Client: The target is tungsten formylmethanofuran dehydrogenase from Sphingobacterium: MKKLQYNIDIIAPKELVADQMIGKETYPKWTTPFSPTSDFEGGWNKGNKIKFTSLDEHGKKHGVLAEIVEHIPHQFITMHHYGYLHGDQEITEGPELAGWENSFENYYFEEKEGVTTVRVEVTDDGEHSEHMNEIWPKALEKLKAMCEG

The starting design is a 72-residue minibinder: MKFTERQLRRMLEKAVKEGGLNSTVVVSPGTFVIFNEDTVILTAIGRKSVYSKEYTYEEFRELLRRFGVPPQ

Backbone model:
């Protein structure tokens, strides 16, 4: 199984960068390259459930359901995707989840001499890697601009 | 975000092969084709985005023709 990796160097303390990346007010701003309505519901503490959401053209909410597997503040966050939100329905079992048993999204923060390297790892689903390779760098550039500006 | 042509072709091919009234065809994790009474819904749910498009059956047949996918 293959992981997609993305990274960016940001001239800012890792505490600021991590807070901007997962903040309720800031998360929707840096993730706009994925969707103008990208947001989350839930918490980032170990064991928390969190929903990564966006709206379709009719305003219906969709998303990915995740559990925070580990969170060491300002160092790393690991998430396991366990289902989908389709409108009011949570789909957490059945054939729709085939291949998601090992689906993770991980964030790492390392600071050296005032520069924070953010590394993102995402489990490759095979179908969307070209799209992810296009969008993740754009989103990380927005995070950089937010932190440095 | 839109379906890519390759993604859309796979959705259409699997939908025709496996689909039926009031059924859901799973193309891949997070990617579905839903056959309702009057419409067909194509959905791709990504990690931070979603694209979903609802077609009448007439529109769905036109989409099949455009992509060279023979109907049932």
């Amino acid at each position: 199984m293959k992981k997609l990796q993305y990274n960016i160097d940001i001239i800012a303390p890792k505490e600021l960068v991590a807070d901007q990346m997962i903040g309720k007010e800031t998360y929707p701003k840096w993730t706009t390259p994925f969707s103008p309505t990208s947001d989350f519901e839930g918490g980032w503490n170990k064991g928390n459930k969190i929903k990564f959401t966006s709206l379709d053209e009719h305003g219906k909410k969709h998303g990915v359901l995740a559990e925070i597997v580990e969170h060491i503040p300002h160092q790393f966050i690991t998430m396991h995707h366990y289902g989908y939100l389709h409108g009011d329905q949570e789909i957490t079992e059945g054939p729709e989840l085939a291949g998601w048993e090992n689906s993770f999204e991980n964030y790492y923060f390392e600071e050296k001499e005032g520069v924070t390297t953010v590394r993102v790892e995402v489990t490759d689903d095979g179908e969307h890697s070209e799209h992810m390779n296009e969008i993740w760098p754009k989103a990380l550039e927005k995070l950089k601009a937010m932190c440095e500006g | 975000m839109k379906f890519t042509e390759r993604q859309l072709r796979r959705m259409l091919e699997k939908a025709v092969k496996e689909g039926g009234l009031n059924s859901t065809v799973v193309v891949s994790p997070g990617t579905f084709v839903i056959f309702n009474e009057d419409t067909v819904i194509l959905t791709a749910i990504g990690r931070k985005s979603v694209y979903s498009k609802e077609y009448t059956y007439e529109e769905f047949r036109e989409l099949l023709r455009r992509f060279g996918v023979p109907p049932q």

What is the site like?

Consultant: The target offers aromatic residues, including Phe34, Phe52, Tyr84, Trp100 and Trp136, mixed with acidic ones such as Glu96, Glu105, Asp125 and Glu127. Its His62, His128 and His131 can both pack and form hydrogen bonds. The starting design has no reliable placement on it. Every structure and outcome we discuss is a computational prediction, not a measurement.

Client: The first candidate has V26R, I34Y and I45S, in the binder's first, second and third strands. How does it fare?

Consultant: It is predicted to bind worse than the start, which remains the template, meaning the best design so far. Neither is placed with confidence, so contacts cannot explain the difference.

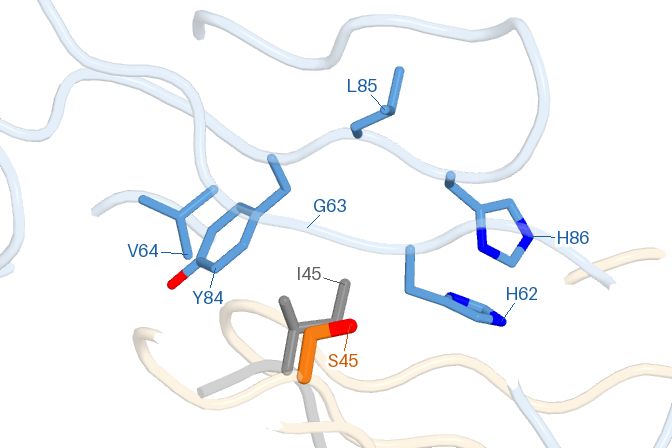
I45S near target Val64 and Tyr84, with the old side chain gray, the new one orange and target residues blue. Dashes in these pictures mark polar contacts in a single prediction; a bond that most other predictions lack is treated as absent in the text.

Client: What about G30I in a loop, I45Y in the third strand and S49W in the fourth?

Consultant: Computed binding goes down. All three mutations add bulk, but there is still no dependable pose to interpret.

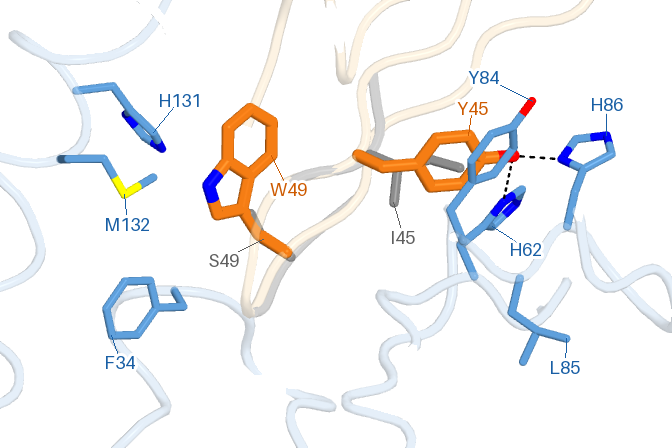
I45Y and S49W with target Phe34, His62 and Tyr84.

Client: And F32N alone, in the second strand?

Consultant: The modelled interaction gets weaker. A small polar amide replaces an aromatic ring, which may remove useful hydrophobic surface, though no trustworthy pose confirms that.

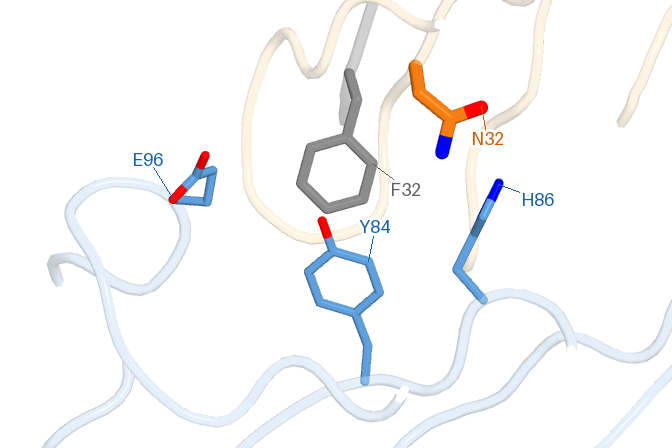
F32N with target Tyr84, His86 and Glu96.

Client: How about I41T in the third strand with S49G?

Consultant: This candidate is predicted to bind worse, so the start is kept. Both side chains shrink and glycine can loosen a strand, but the placement is too uncertain to suggest a cause.

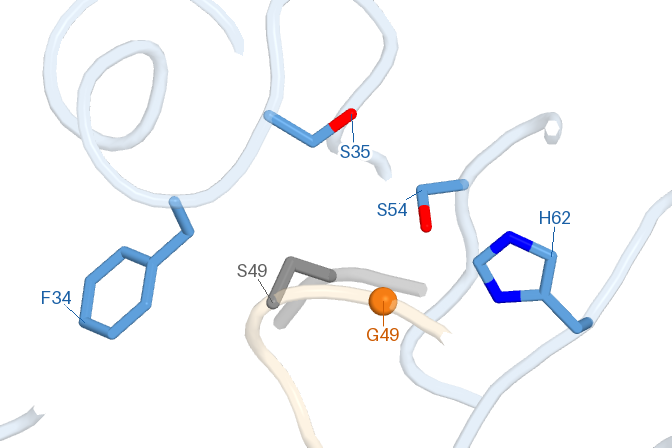
S49G with target Phe34, Ser54 and His62.

Client: What does R47S do, in the loop after the third strand?

Consultant: Computed binding goes up sharply, and this becomes the template. The binder now has a confident pose, with its Ser47 lying against target Trp136 and hydrogen bonding to it. Probably the long, charged arginine cannot fit where a small hydroxyl can.

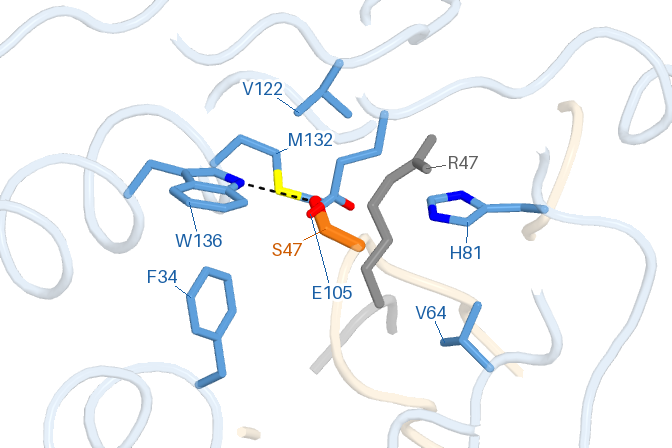
R47S with target Glu105, Val122 and Trp136.

Client: Next are T24M and V26S in the first strand, with G46M in the third.

Consultant: The modelled interface deteriorates, and none is kept. Binder Met24 rests on target Pro95 and Glu96, as threonine does in the template. Binder Ser26 gives up valine's packing on Glu96 and only grazes Pro95. Binder Gly46 skims target Val64 and Trp100, whereas Met46 presses against His128, His131 and Met132. Added contact evidently does not guarantee a gain, though no single mutation can be blamed.

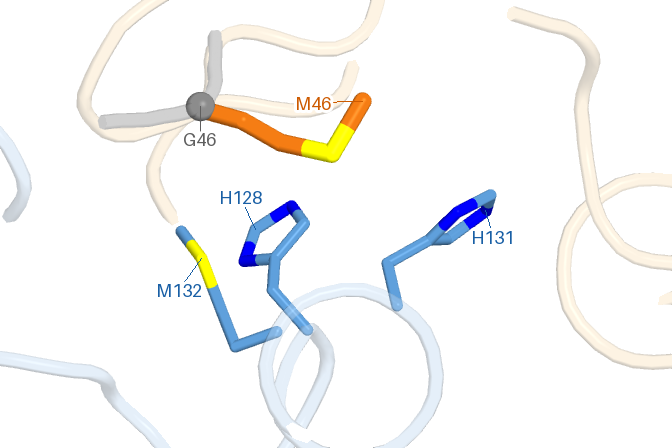
G46M with target His128, His131 and Met132.

Client: What happens with R6N in the first helix, plus P29L and K48I in loops?

Consultant: The modelled interaction gets stronger, and all three enter the template. Binder Leu29 keeps proline's contacts with target Gly99 and Asp125, extends to target Met1, Trp100, Thr123 and Asp124, and hydrogen bonds through its backbone to Asp125. Binder Ile48 sits against target Thr31, Phe34 and Phe52, giving up lysine's salt bridge to Glu105, hydrogen bond to Tyr107 and packing on Tyr27 and Trp136.

Binder Ser47 now bonds to target Glu105, and the backbones of binder Ile45 and Ser47 bond to target His128 and His81, respectively. Binder position 6 hardly reaches target Glu130 either way.

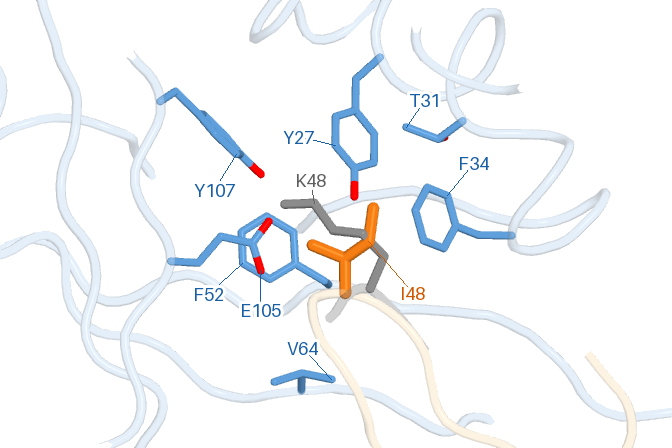
K48I with target Thr31, Phe34, Phe52 and Glu105.

Client: And I48N on its own?

Consultant: Computed binding goes down steeply. Binder Asn48 hydrogen bonds to target Tyr27 and still meets Phe34, but loses Thr31 and Phe52. Binder Ser47 also loses target His81 and Val122. A short polar side chain seems a poor cover for this aromatic patch.

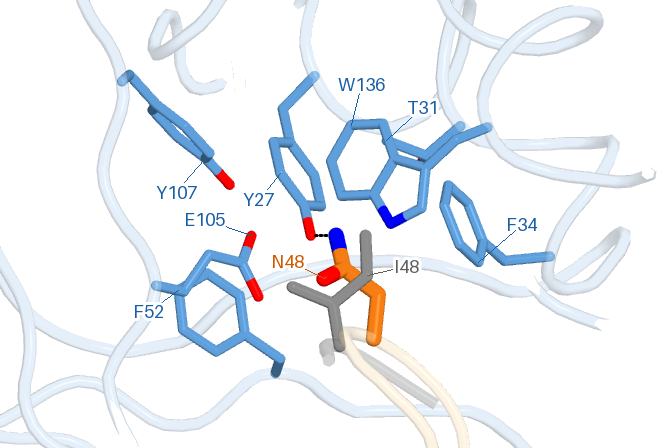
I48N with target Tyr27, Phe34 and Phe52.

Client: What about I48E with V50W, in the fourth strand?

Consultant: It is predicted to bind far worse, and the pose becomes unreliable. In the template, binder Ile48 covers the target's phenylalanines and binder Val50 fits against target His62 and Gly63. Charge at the former spot or bulk at the latter could be responsible.

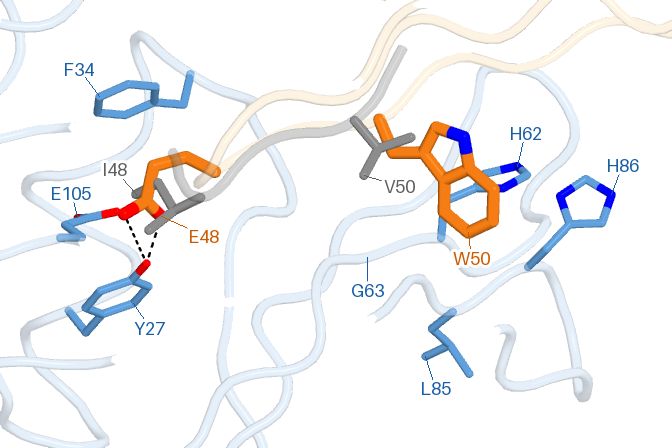
I48E and V50W with target Phe34, His62, Gly63 and Glu105.

Client: How do Q7L, in the first helix, and V50N fare?

Consultant: The modelled interaction gets much weaker, again with no dependable placement. Binder Gln7 only brushes target Glu127 and His128 in the template, so losing the nonpolar contact of binder Val50 is the likelier cause, although it is not isolated.

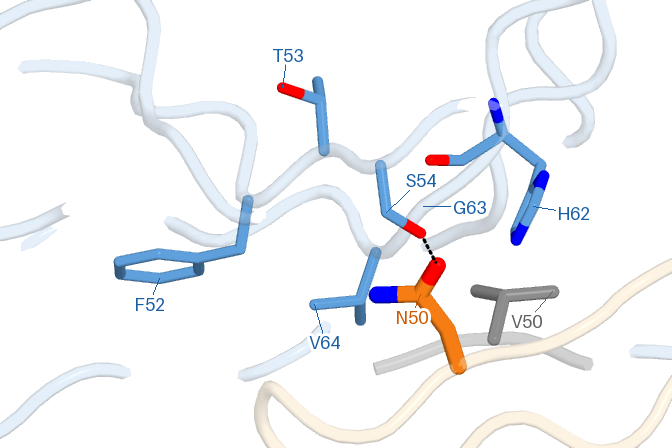
V50N with target His62 and Gly63.

Client: What does I48K do alone?

Consultant: Computed binding goes down. Binder Lys48 regains its salt bridge to target Glu105 and hydrogen bond to Tyr107, and lies against Tyr27, Phe34, Phe52 and Trp136. However, binder Ile45 loses its backbone bond to target His128, and binder Ser47 loses target His81 and Val122. Isoleucine appears to seat the surrounding segment better. Lysine's long carbon chain still reaches target Phe52, which may be why it costs less than asparagine.

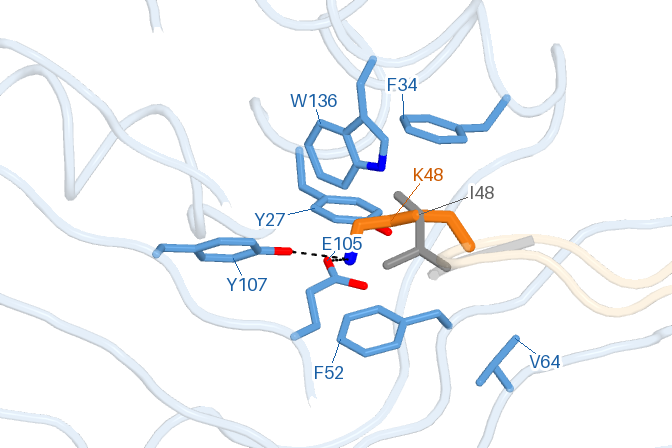
I48K with target Phe34, Phe52, Glu105 and Tyr107.

Client: Suppose L29T and I48K come with S52D, in the fourth strand?

Consultant: The modelled interface deteriorates greatly. Binder Thr29 hydrogen bonds to target Asp125 and His128, but of leucine's broad packing only Gly99 remains. Binder Lys48 pairs with target Glu105 and misses Phe52, while binder Ser47 loses its bond to Glu105. Binder Asp52 turns a faint touch on target His86 into a hydrogen bond. The new polar contacts apparently do not repay the losses.

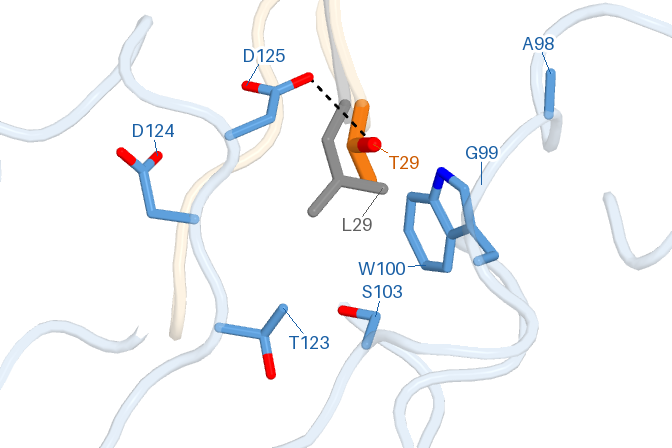
L29T with target Gly99, Trp100, Thr123 and Asp125.

Client: And L29V, G46P and I48K together?

Consultant: That candidate is predicted to bind much worse. Binder Val29 retains target Met1, Gly99 and Asp125 but falls short of Trp100, Thr123 and Asp124. Binder Pro46 leans on target His128, yet binder Ile45 loses its backbone bond there, as it does with I48K alone. Binder Lys48 again exchanges target Phe52 for the salt bridge. The shorter valine, or proline in a strand, may add to lysine's cost.

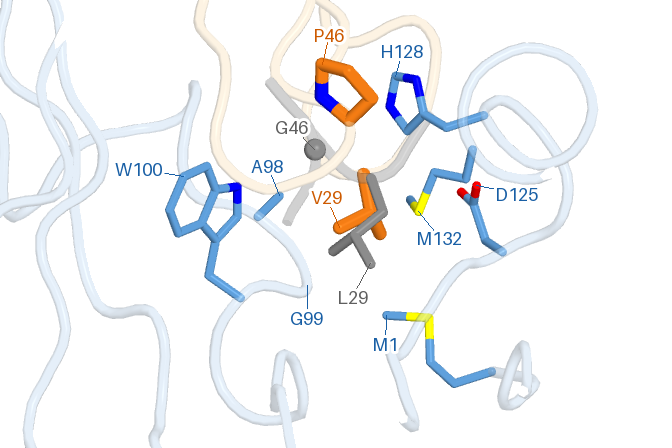
L29V and G46P with target Gly99, Asp125 and His128.

Client: What about T4M, in the binder's opening loop, with Q7F?

Consultant: The modelled interaction gets weaker. Binder Thr4 hydrogen bonds to target Glu130 and nestles against it and His131, while Met4 finds no steady partner. Binder Met1 also loses target His131. Binder Phe7 makes firmer contact with target His128 than glutamine does, but seemingly too little to compensate.

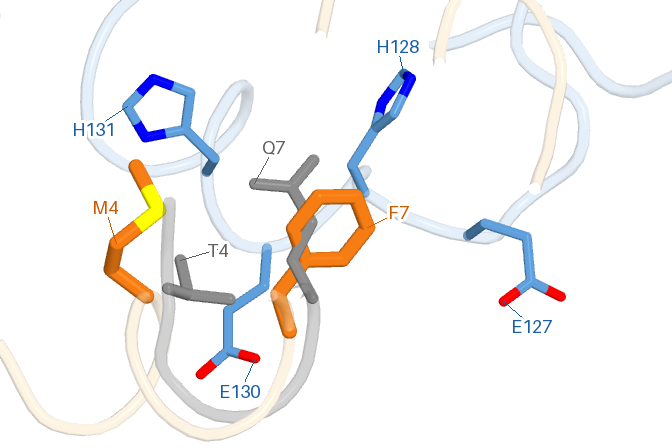
Q7F and T4M with target His128, Glu130 and His131.

Client: Next come T4I, R10P in the first helix, and V26A.

Consultant: Computed binding goes down a long way, and no reliable pose remains. The mutations remove the side chains behind the template's hydrogen bond to target Glu130, salt bridge to Glu127 and some of its packing on Glu96. Proline may also disrupt the helix. These effects cannot be separated.

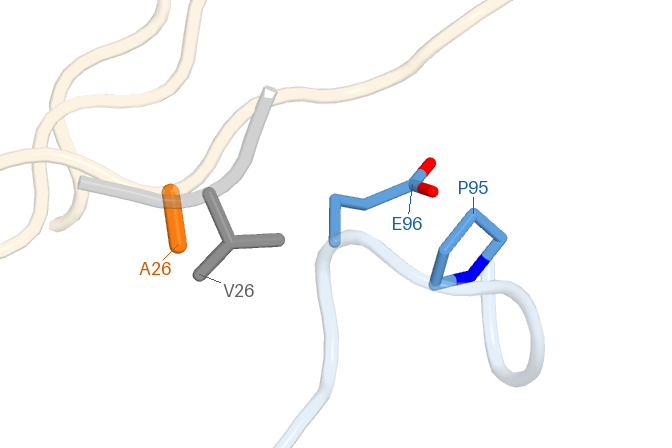
V26A, laid onto the template's pose, with target Pro95 and Glu96.

Client: How does the pair L29T and I48K compare with the template?

Consultant: It is predicted to bind far worse. Binder Thr29 hydrogen bonds to target Asp125 but packs only against target Met1. Binder Lys48 bridges to target Glu105, and binder Ser47 loses its own bond there. Since I48K alone costs less, this suggests that leucine's reach at position 29 is worth more than threonine's hydroxyl.

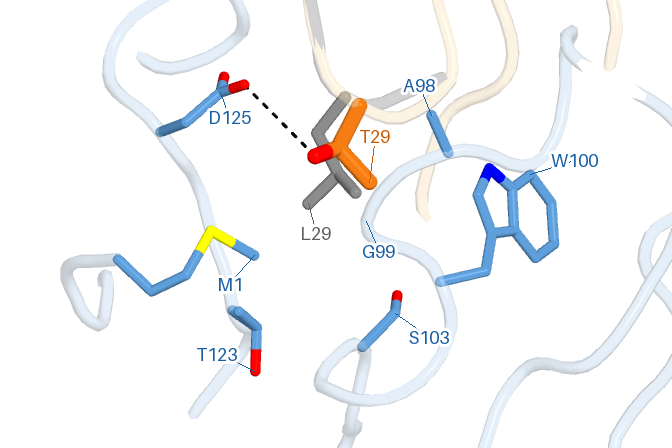
L29T with target Met1, Gly99 and Asp125.

Client: What do T31L, in the second strand, and G46A do?

Consultant: The modelled interface improves, and both join the template. Binder Thr31 only grazes target His128, whereas Leu31 rests on Glu127. Binder Ala46 turns glycine's marginal contact with target His128 and Met132 into packing. Binder Gln7 gains a hydrogen bond to the backbone of target Glu127, and the backbone of binder Gly30 gains one to target His128.

Binder Leu29 loses packing on target Met1 and Asp125, and binder Ser47 its bond to target His81, so those contacts look dispensable. A closer fit around target Glu127 and His128 plausibly explains the gain, which belongs to the pair of mutations.

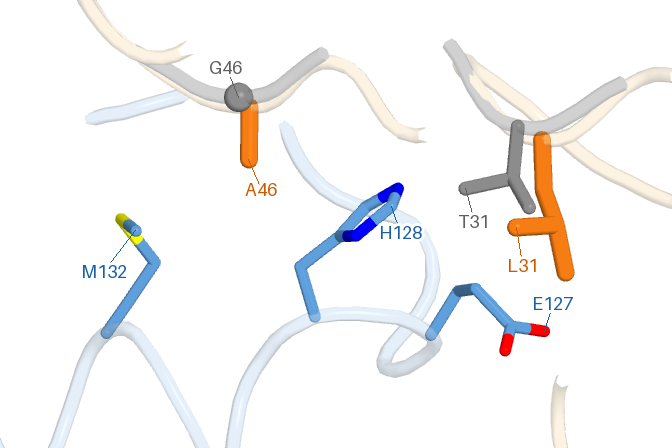
G46A and T31L with target Glu127, His128 and Met132.

Client: And A44L, in the third strand, with S52A?

Consultant: Computed binding is essentially unchanged, so the template stays. Binder Leu44 reaches target His131, where alanine only skims His128, and binder position 52 remains marginal beside target His62. Gains elsewhere include a salt bridge from binder Glu54 to target Lys60, but binder Gly30 loses its bond to target His128. The changes may cancel out.

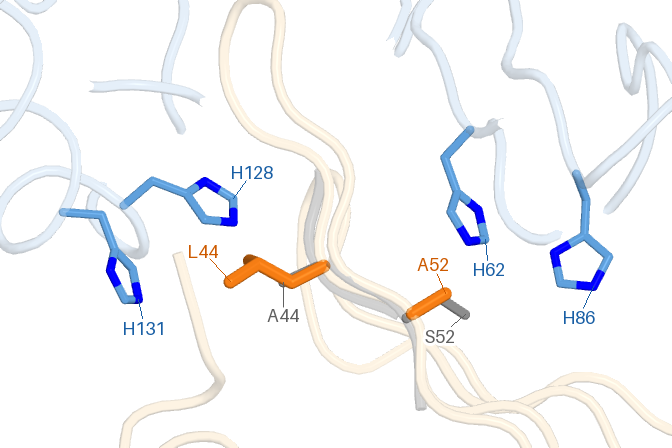
A44L and S52A with target His62, His86, His128 and His131.

Client: Which design is best overall?

Consultant: The one carrying R6N, P29L, T31L, G46A, R47S and K48I, which has a confident interface and is predicted to bind far better than the start: MKFTENQLRRMLEKAVKEGGLNSTVVVSLGLFVIFNEDTVILTAIASISVYSKEYTYEEFRELLRRFGVPPQ

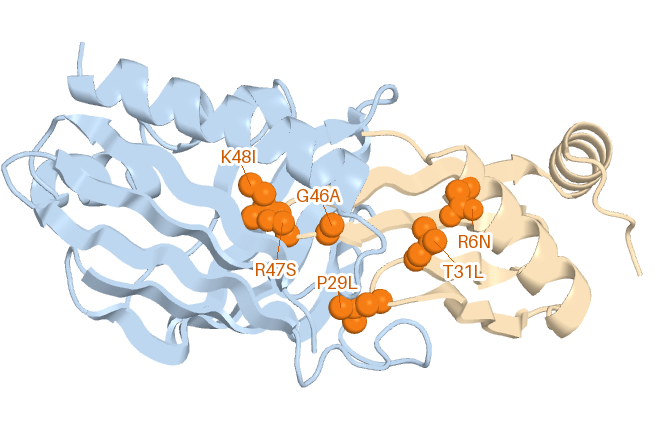
The final complex, with the target pale blue, the binder pale orange and side chains that differ from the start as orange spheres.

Client: So what does this target want from a binder?

Consultant: The predictions most clearly favor a small hydrogen-bonding serine at binder position 47, facing target Glu105 and Trp136, beside a hydrophobic isoleucine at 48, covering target Phe34 and Phe52. They also favor leucine at binder position 29, against target Gly99 and Thr123, and binder Leu31 with Ala46, against target Glu127, His128 and Met132.

With less direct support, they favor keeping binder Val50 on target His62 and Gly63, binder Phe32 and Ile45 on target Tyr84, and binder Val26 on target Glu96. The same holds for binder Thr4 beside target His131 and binder Arg10 paired with target Glu127.

They disfavor arginine at binder position 47, polar or charged residues at 48, and shorter branched ones at 29. An extra salt bridge or hydrogen bond is a poor trade in these models when it costs hydrophobic packing or unseats neighboring contacts.